# A helical minibinder against a bacterial NADPH-dependent oxidoreductase

The binder covered a surface of a bacterial NADPH-dependent oxidoreductase formed by a helix bearing charged and aromatic side chains, nearby loops and a second, acidic helix. All structures and changes in binding described here were computed, not measured.

Target sequence: MLLICTASHGKNKDLADTIWSQARADGIDCELCDLTRYSIPLYTSRSEDNDADVDELDALFGRAKAFFVLAPEYNGSIPPSLTNAIAWLSTRSHDFRTLFNGKPVAIGTHSGGQGQKVLIAMRIQFAHLGCHVVGRELLTSSSKPVKSASIEAILSEIRKLGHL

Starting binder, 86 residues: SKAERRLVRRLAQAESWLAEDLRISKKHGKAMIKKMREKGASEKKIKNFKKVLEERVESIFRDYERSLKRAFRQYERDLKREAAAS

The binder's first helix lay against the target's Lys13, Asp14, Asp17 and Arg37. Its second helix reached the target's Trp20 and Arg24 and, farther along, Asp53 and Glu56. Each step mutated the best binder so far, called the parent, and was compared with it.

## The second helix near the target's Trp20

Step 1 combined F49L and R56D. The binder's Phe49 had rested on the target's Arg24 and Ala25, and Arg56 on the target's Trp20 and Leu32, close to the like-charged Lys13. Predicted binding was essentially unchanged, and the parent stayed. In a shifted pose, Leu49 only grazed Ala25, while Asp56 met Trp20 and formed a salt bridge with Arg24, perhaps offsetting polar contacts lost by the first helix.

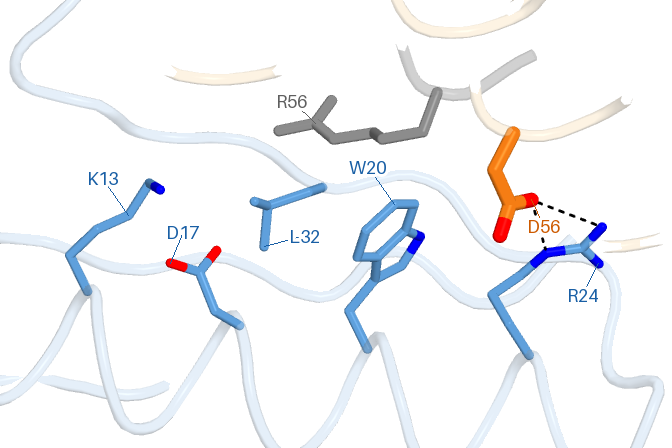
R56D beside the target's Lys13, Trp20 and Arg24, with the old side chain gray, the new one orange and target residues blue. The close-ups each come from a single predicted structure, whose polar contacts are dashed; the description keeps to bonds found in a majority of the models.

Step 2 introduced E58K at a glutamate with no lasting target contact. The charge reversal was predicted to be harmless but was not kept. Lys58 also stayed clear of the target, which probably explains the tolerance.

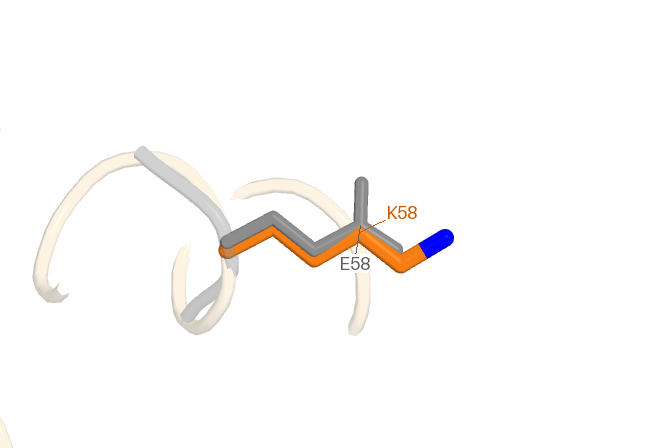
E58K, with no target residue close enough to be drawn.

## The polar edge of the first helix and the second helix's flanks

In step 3, D21Q replaced an aspartate that bridged the target's Lys13 and Arg37. Predicted affinity fell sharply, and the mutation was discarded. The complex could not be modelled with confidence, so lost charge pairing is only a possible explanation.

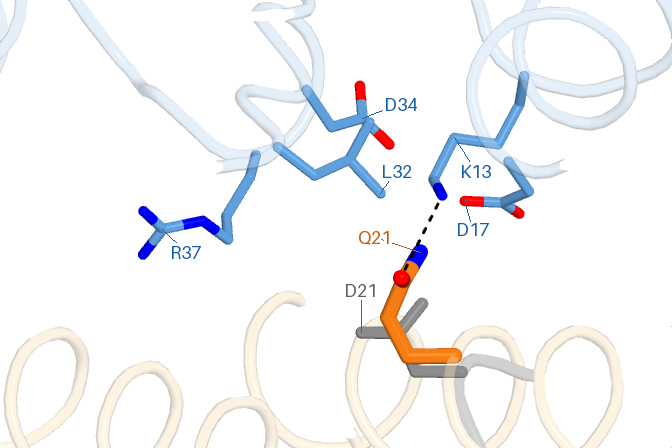
D21Q with the target's Lys13, Asp17 and Arg37.

Step 4 paired H28F with R66G. The binder's His28 had hydrogen-bonded to the target's Asp14 and touched Asp17 and Thr18, while Arg66 had paired with the target's Glu56. Predicted affinity held level, leaving the parent in place. Phe28 brushed the target's Thr18 and Ser21, and Gly66 made no contact. The pose shifted, and new salt bridges, including one from the binder's Arg56 to Asp17, may have compensated.

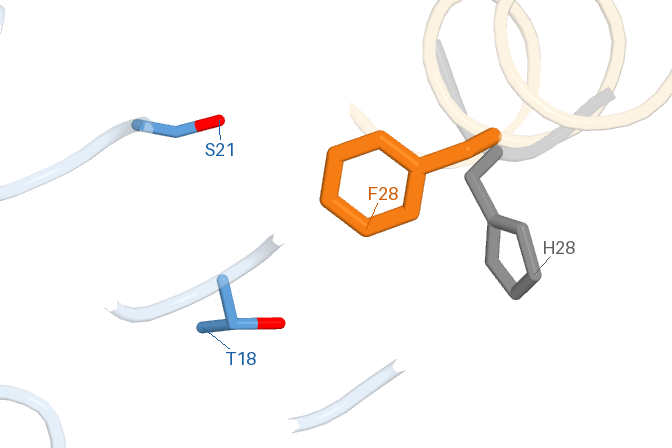
H28F near the target's Thr18 and Ser21, with the old binder laid onto the new pose.

Step 5 made E20M and K27Y, at residues that had formed salt bridges with the target's Arg37 and Asp14, respectively. The variant performed like the parent in silico and was not adopted. Met20 lay against the target's His9, and Tyr27 had no stable partner. Neither bridge appeared essential, possibly because exposed charges are already well solvated by water.

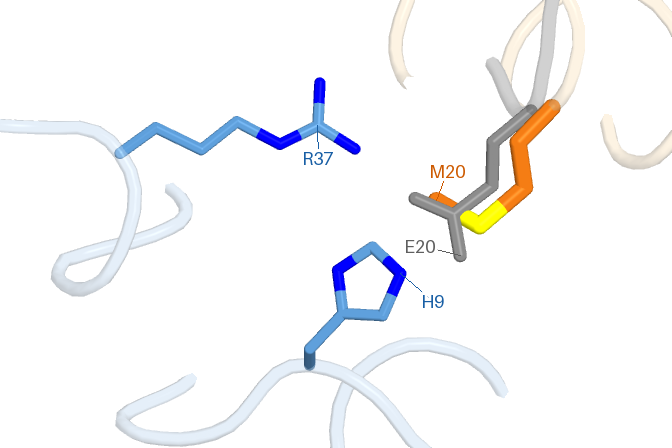
E20M with the target's His9 and Arg37.

Step 6 combined E55D and Q74I. The binder's Glu55 had paired with the target's Arg24, and Gln74 had grazed the target's Ser39. Predicted binding was greatly reduced, and both were dropped. Neither new residue held a contact, and the binder's Arg73 lost its bridge to the target's Asp53. Aspartate may have been too short for Arg24, and isoleucine ill-suited to polar surroundings, but their effects could not be separated.

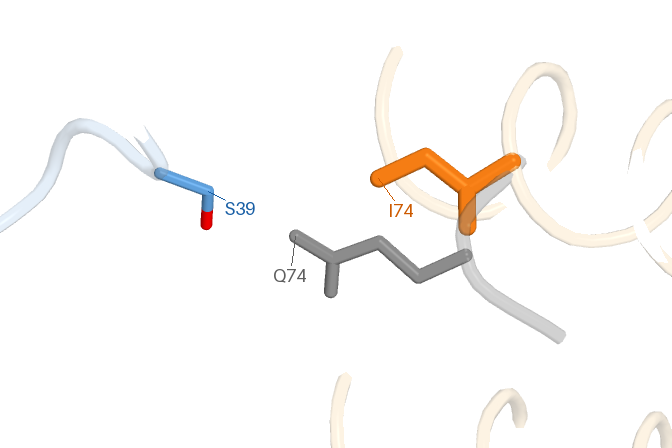
Q74I with the target's Ser39.

In step 7, D21I and R73W replaced the aspartate paired with the target's Lys13 and Arg37 and the arginine paired with its Asp53. Predicted affinity was about the same, so the parent remained. Neither new side chain engaged the target, but the binder's Glu20 switched from Arg37 to Lys13. Asp21 was thus replaceable in this setting, and charge loss alone does not explain step 3.

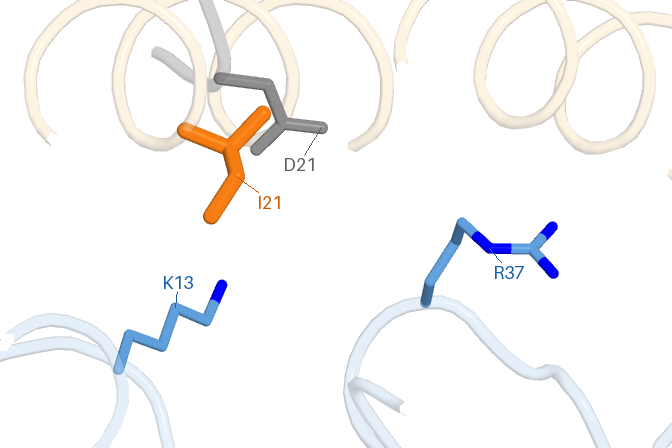
D21I with the target's Lys13 and Arg37.

Step 8 joined W17Y and Q74L. The binder's Trp17 had leaned on the target's Arg37, and Gln74 had lightly touched the target's Ser39. The pair underperformed badly in silico and was rejected. Tyr17 met the target's His9 and Arg37, Leu74 met nothing, and the pose moved, breaking the bridge from the binder's Glu20 to Arg37. As in step 6, an aliphatic residue at 74 accompanied a large loss, although the smaller ring at 17 could also be responsible.

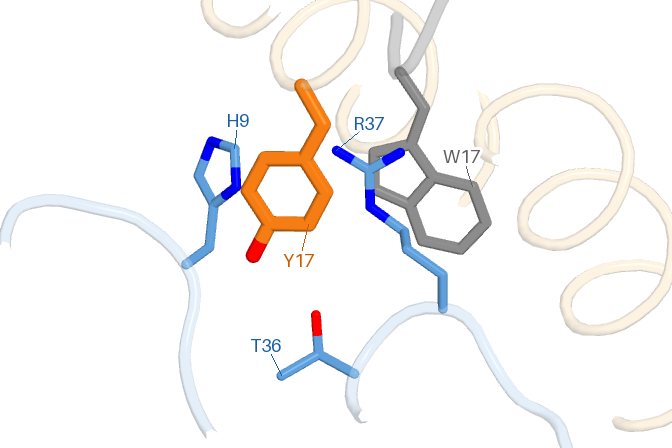
W17Y with the target's His9, Thr36 and Arg37.

Step 9 returned to the binder's His28, which contacted the target's Asp14, Asp17 and Thr18, with H28N. Predicted affinity rose, and this design became the parent. Asn28 hydrogen-bonded to both aspartates, while the binder's Lys35 and Phe49 gained contacts with the target's Gln22 and Ser21, respectively. A compact amide donor probably suited this acidic patch and may have let the helices settle differently.

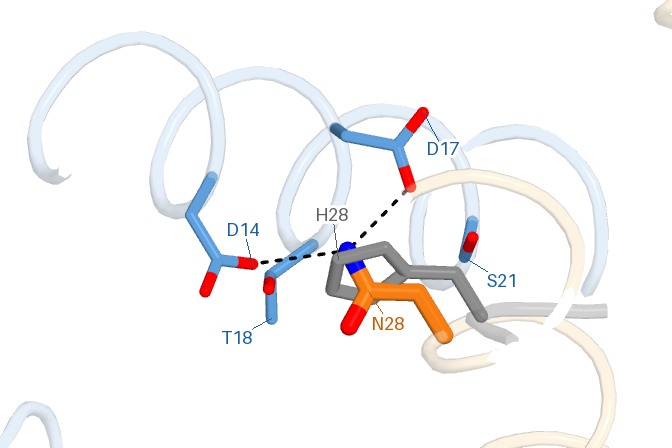
H28N with the target's Asp14, Asp17, Thr18 and Ser21.

## Along the second helix

Step 10 made S59V at a serine without a persistent target contact. Predicted binding was unchanged, and serine was retained. Valine likewise found no partner, so its added hydrophobic surface apparently went unused.

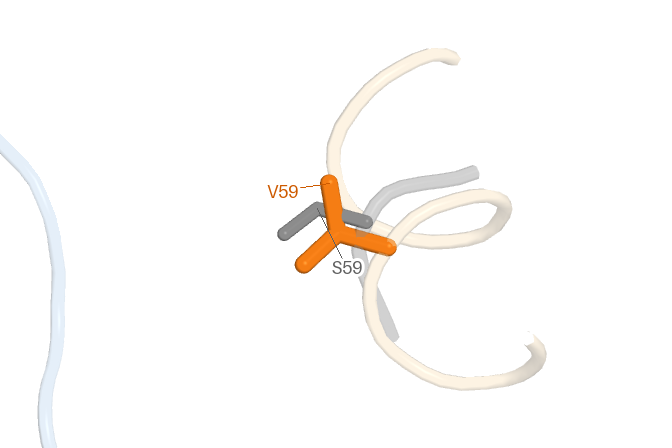
S59V, with no target residue near enough to be shown.

In step 11, E76A removed another side chain that did not engage the target. It was predicted to be harmless and was not carried forward. Ala76 made no contact either, and a new hydrogen bond from the binder's Gln74 to the target's Ser39 brought no evident benefit.

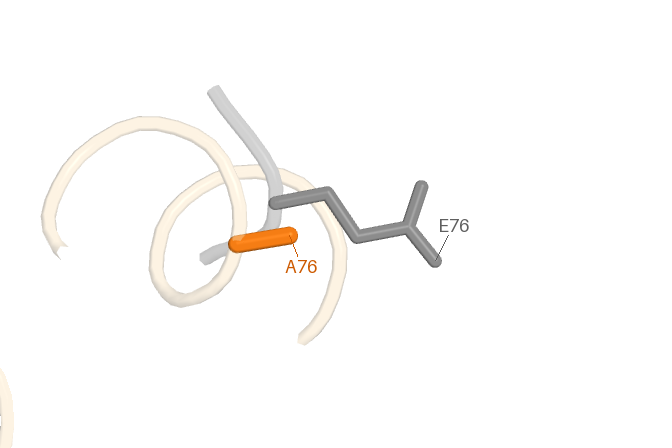
E76A, with no target residue within drawing distance.

Step 12 combined F49L and R56Y. The binder's Phe49 had covered the target's Ser21, Arg24 and Ala25, and Arg56 had lain on the target's Trp20 and Leu32, near Lys13. Predicted affinity hardly moved, and the parent stood. In a shifted pose, Leu49 lost contact, while Tyr56 kept Trp20 and Leu32 and hydrogen-bonded to the target's Lys13 and Asp17. These gains may have balanced losses at 49 and along the first helix.

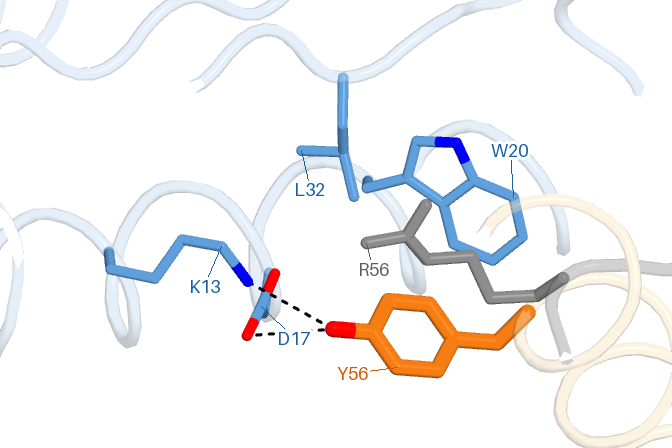
R56Y with the target's Lys13, Asp17, Trp20 and Leu32.

Step 13 applied E55Q to the glutamate paired with the target's Arg24. The variant matched the parent in silico without replacing it. Gln55 only skimmed Arg24, suggesting that this salt bridge contributed little and was unlikely to explain step 6 by itself.

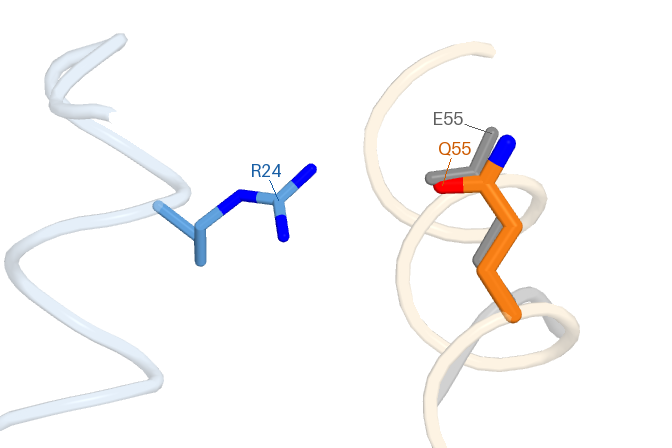
E55Q with the target's Arg24.

## Around the target's His9, Asp17 and Asp53

In step 14, E20K reversed the charge that had paired with the target's Arg37. Predicted binding remained comparable, and the mutation was set aside. Lys20 hydrogen-bonded to the backbone of the target's His9, perhaps making up for the lost bridge. The binder's Asn28 also lost its hydrogen bonds to both target aspartates, so those bonds may not fully explain step 9.

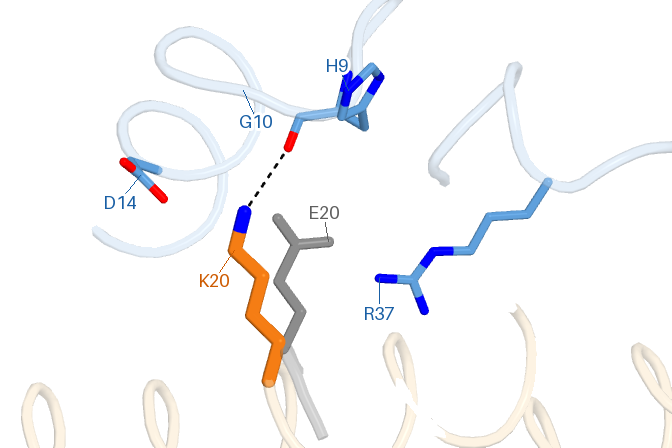
E20K with the target's His9, Gly10, Asp14 and Arg37.

Step 15 paired F49M with Q74H. The binder's Phe49 had rested on the target's Ser21, Arg24 and Ala25, whereas Gln74 had no regular partner. Predicted affinity increased, and both mutations entered the parent. His74 lay against the target's Asp53 and hydrogen-bonded to it. Met49 touched Ser21 and Ala25 only lightly, but the binder's Val52 now contacted both, and its Arg56 formed a salt bridge with the target's Asp17. The new hydrogen bond, the rearrangement or both could account for the gain.

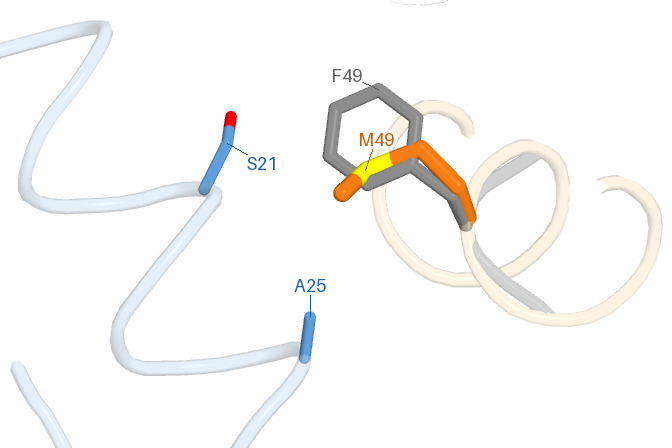
F49M near the target's Ser21 and Ala25, with the old binder laid onto the new pose.

Step 16 made R56M at the arginine now paired with the target's Asp17 and resting on its Trp20. The change was predicted to be very harmful and was not kept. Met56 touched both but could not form the salt bridge. The binder's Asn28 and Ile24 also lost Asp17, and its Asp21 lost the target's Lys13. Arginine had been replaceable earlier, alongside F49L, so it probably became important in this parent's arrangement.

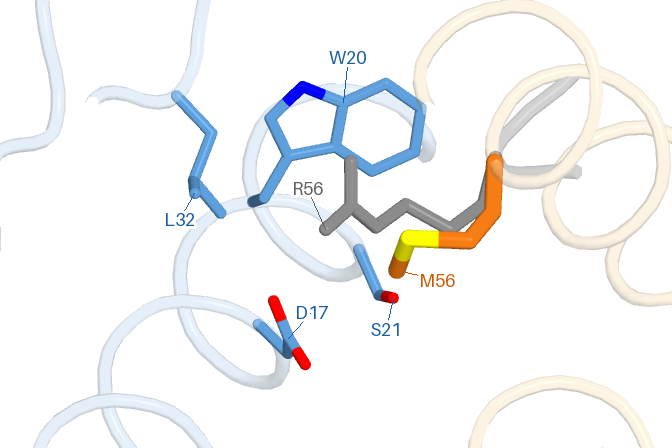
R56M with the target's Asp17, Trp20, Ser21 and Leu32.

In step 17, E20D shortened a glutamate that by then touched and hydrogen-bonded to the target's His9. Predicted affinity decreased, and glutamate stayed. Asp20 held no target contact. Since methionine and lysine had both reached His9 and been tolerated in earlier parents, length seemed to matter more than charge.

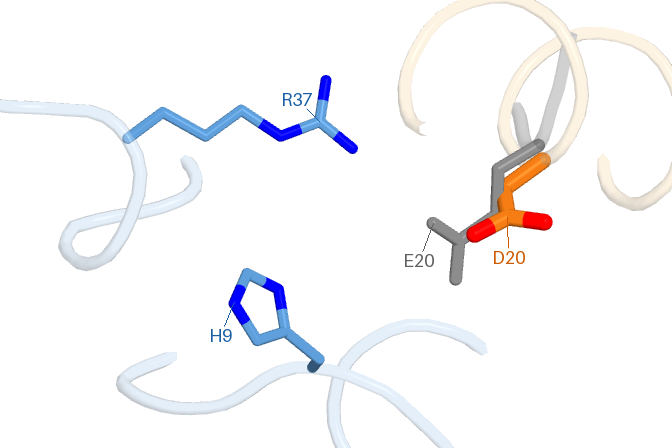
E20D with the target's His9 and Arg37.

Step 18 combined E55Q and R56Y. The binder's Glu55 had paired with the target's Arg24, and Arg56 had engaged the target's Asp17 and Trp20. Predicted binding was strongly reduced, and the parent was retained. Gln55 grazed Trp20 and Arg24, and Tyr56 hydrogen-bonded to Asp17, but the pose shifted and the same first-helix contacts were lost as in step 16. E55Q alone had been harmless in an earlier parent, making loss of the arginine the likelier, though unproven, cause.

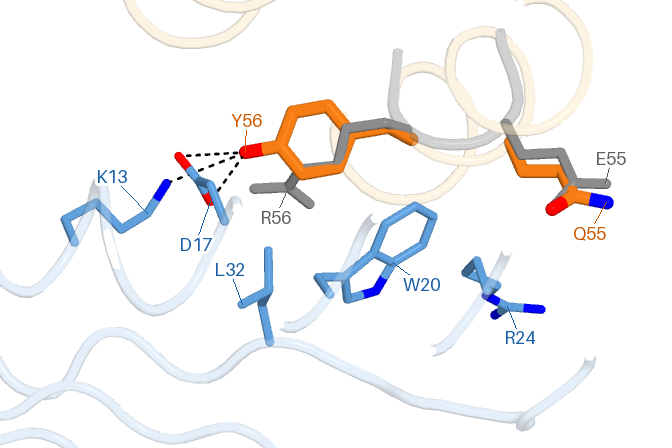
R56Y and E55Q with the target's Asp17, Trp20 and Arg24.

## The resulting interface

The best design came from step 15 and carried H28N, F49M and Q74H. It far outperformed the starting binder in silico, and its interface was modelled with confidence.

Final binder: SKAERRLVRRLAQAESWLAEDLRISKKNGKAMIKKMREKGASEKKIKNMKKVLEERVESIFRDYERSLKRAFRHYERDLKREAAAS

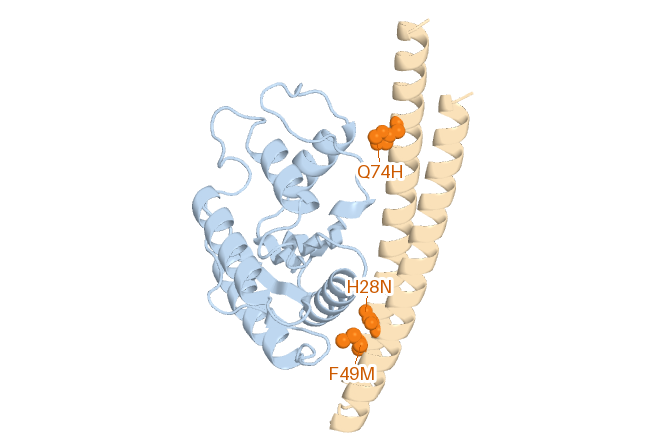
The final complex, with the target pale blue, the binder pale orange and side chains that differ from the start as orange spheres.

The predictions favored polar partners for the target's Asp14 and Asp17: a compact hydrogen-bond donor at binder position 28 and, in the final arrangement, an arginine at 56 that also lay on the target's Trp20. Near the target's Ser21 and Ala25, the favored design placed Val52 against the surface, with methionine at 49. The target's acidic Asp51, Asp53 and Glu56 were met by the binder's Arg77, His74, Arg70 and Arg73. At the target's His9, the predictions favored a long side chain at binder position 20, and beside its Lys13 and Arg37 they supported keeping the binder's Asp21 and Trp17.

The predictions argued against glutamine at binder position 21, aspartate at 20, and replacing Arg56 once it paired with the target's Asp17. Aliphatic residues at 74, aspartate at 55 and tyrosine at 17 were also suspect, although each was tested only with another mutation. Changes at the noncontacting binder positions 58, 59 and 76 offered no predicted gain.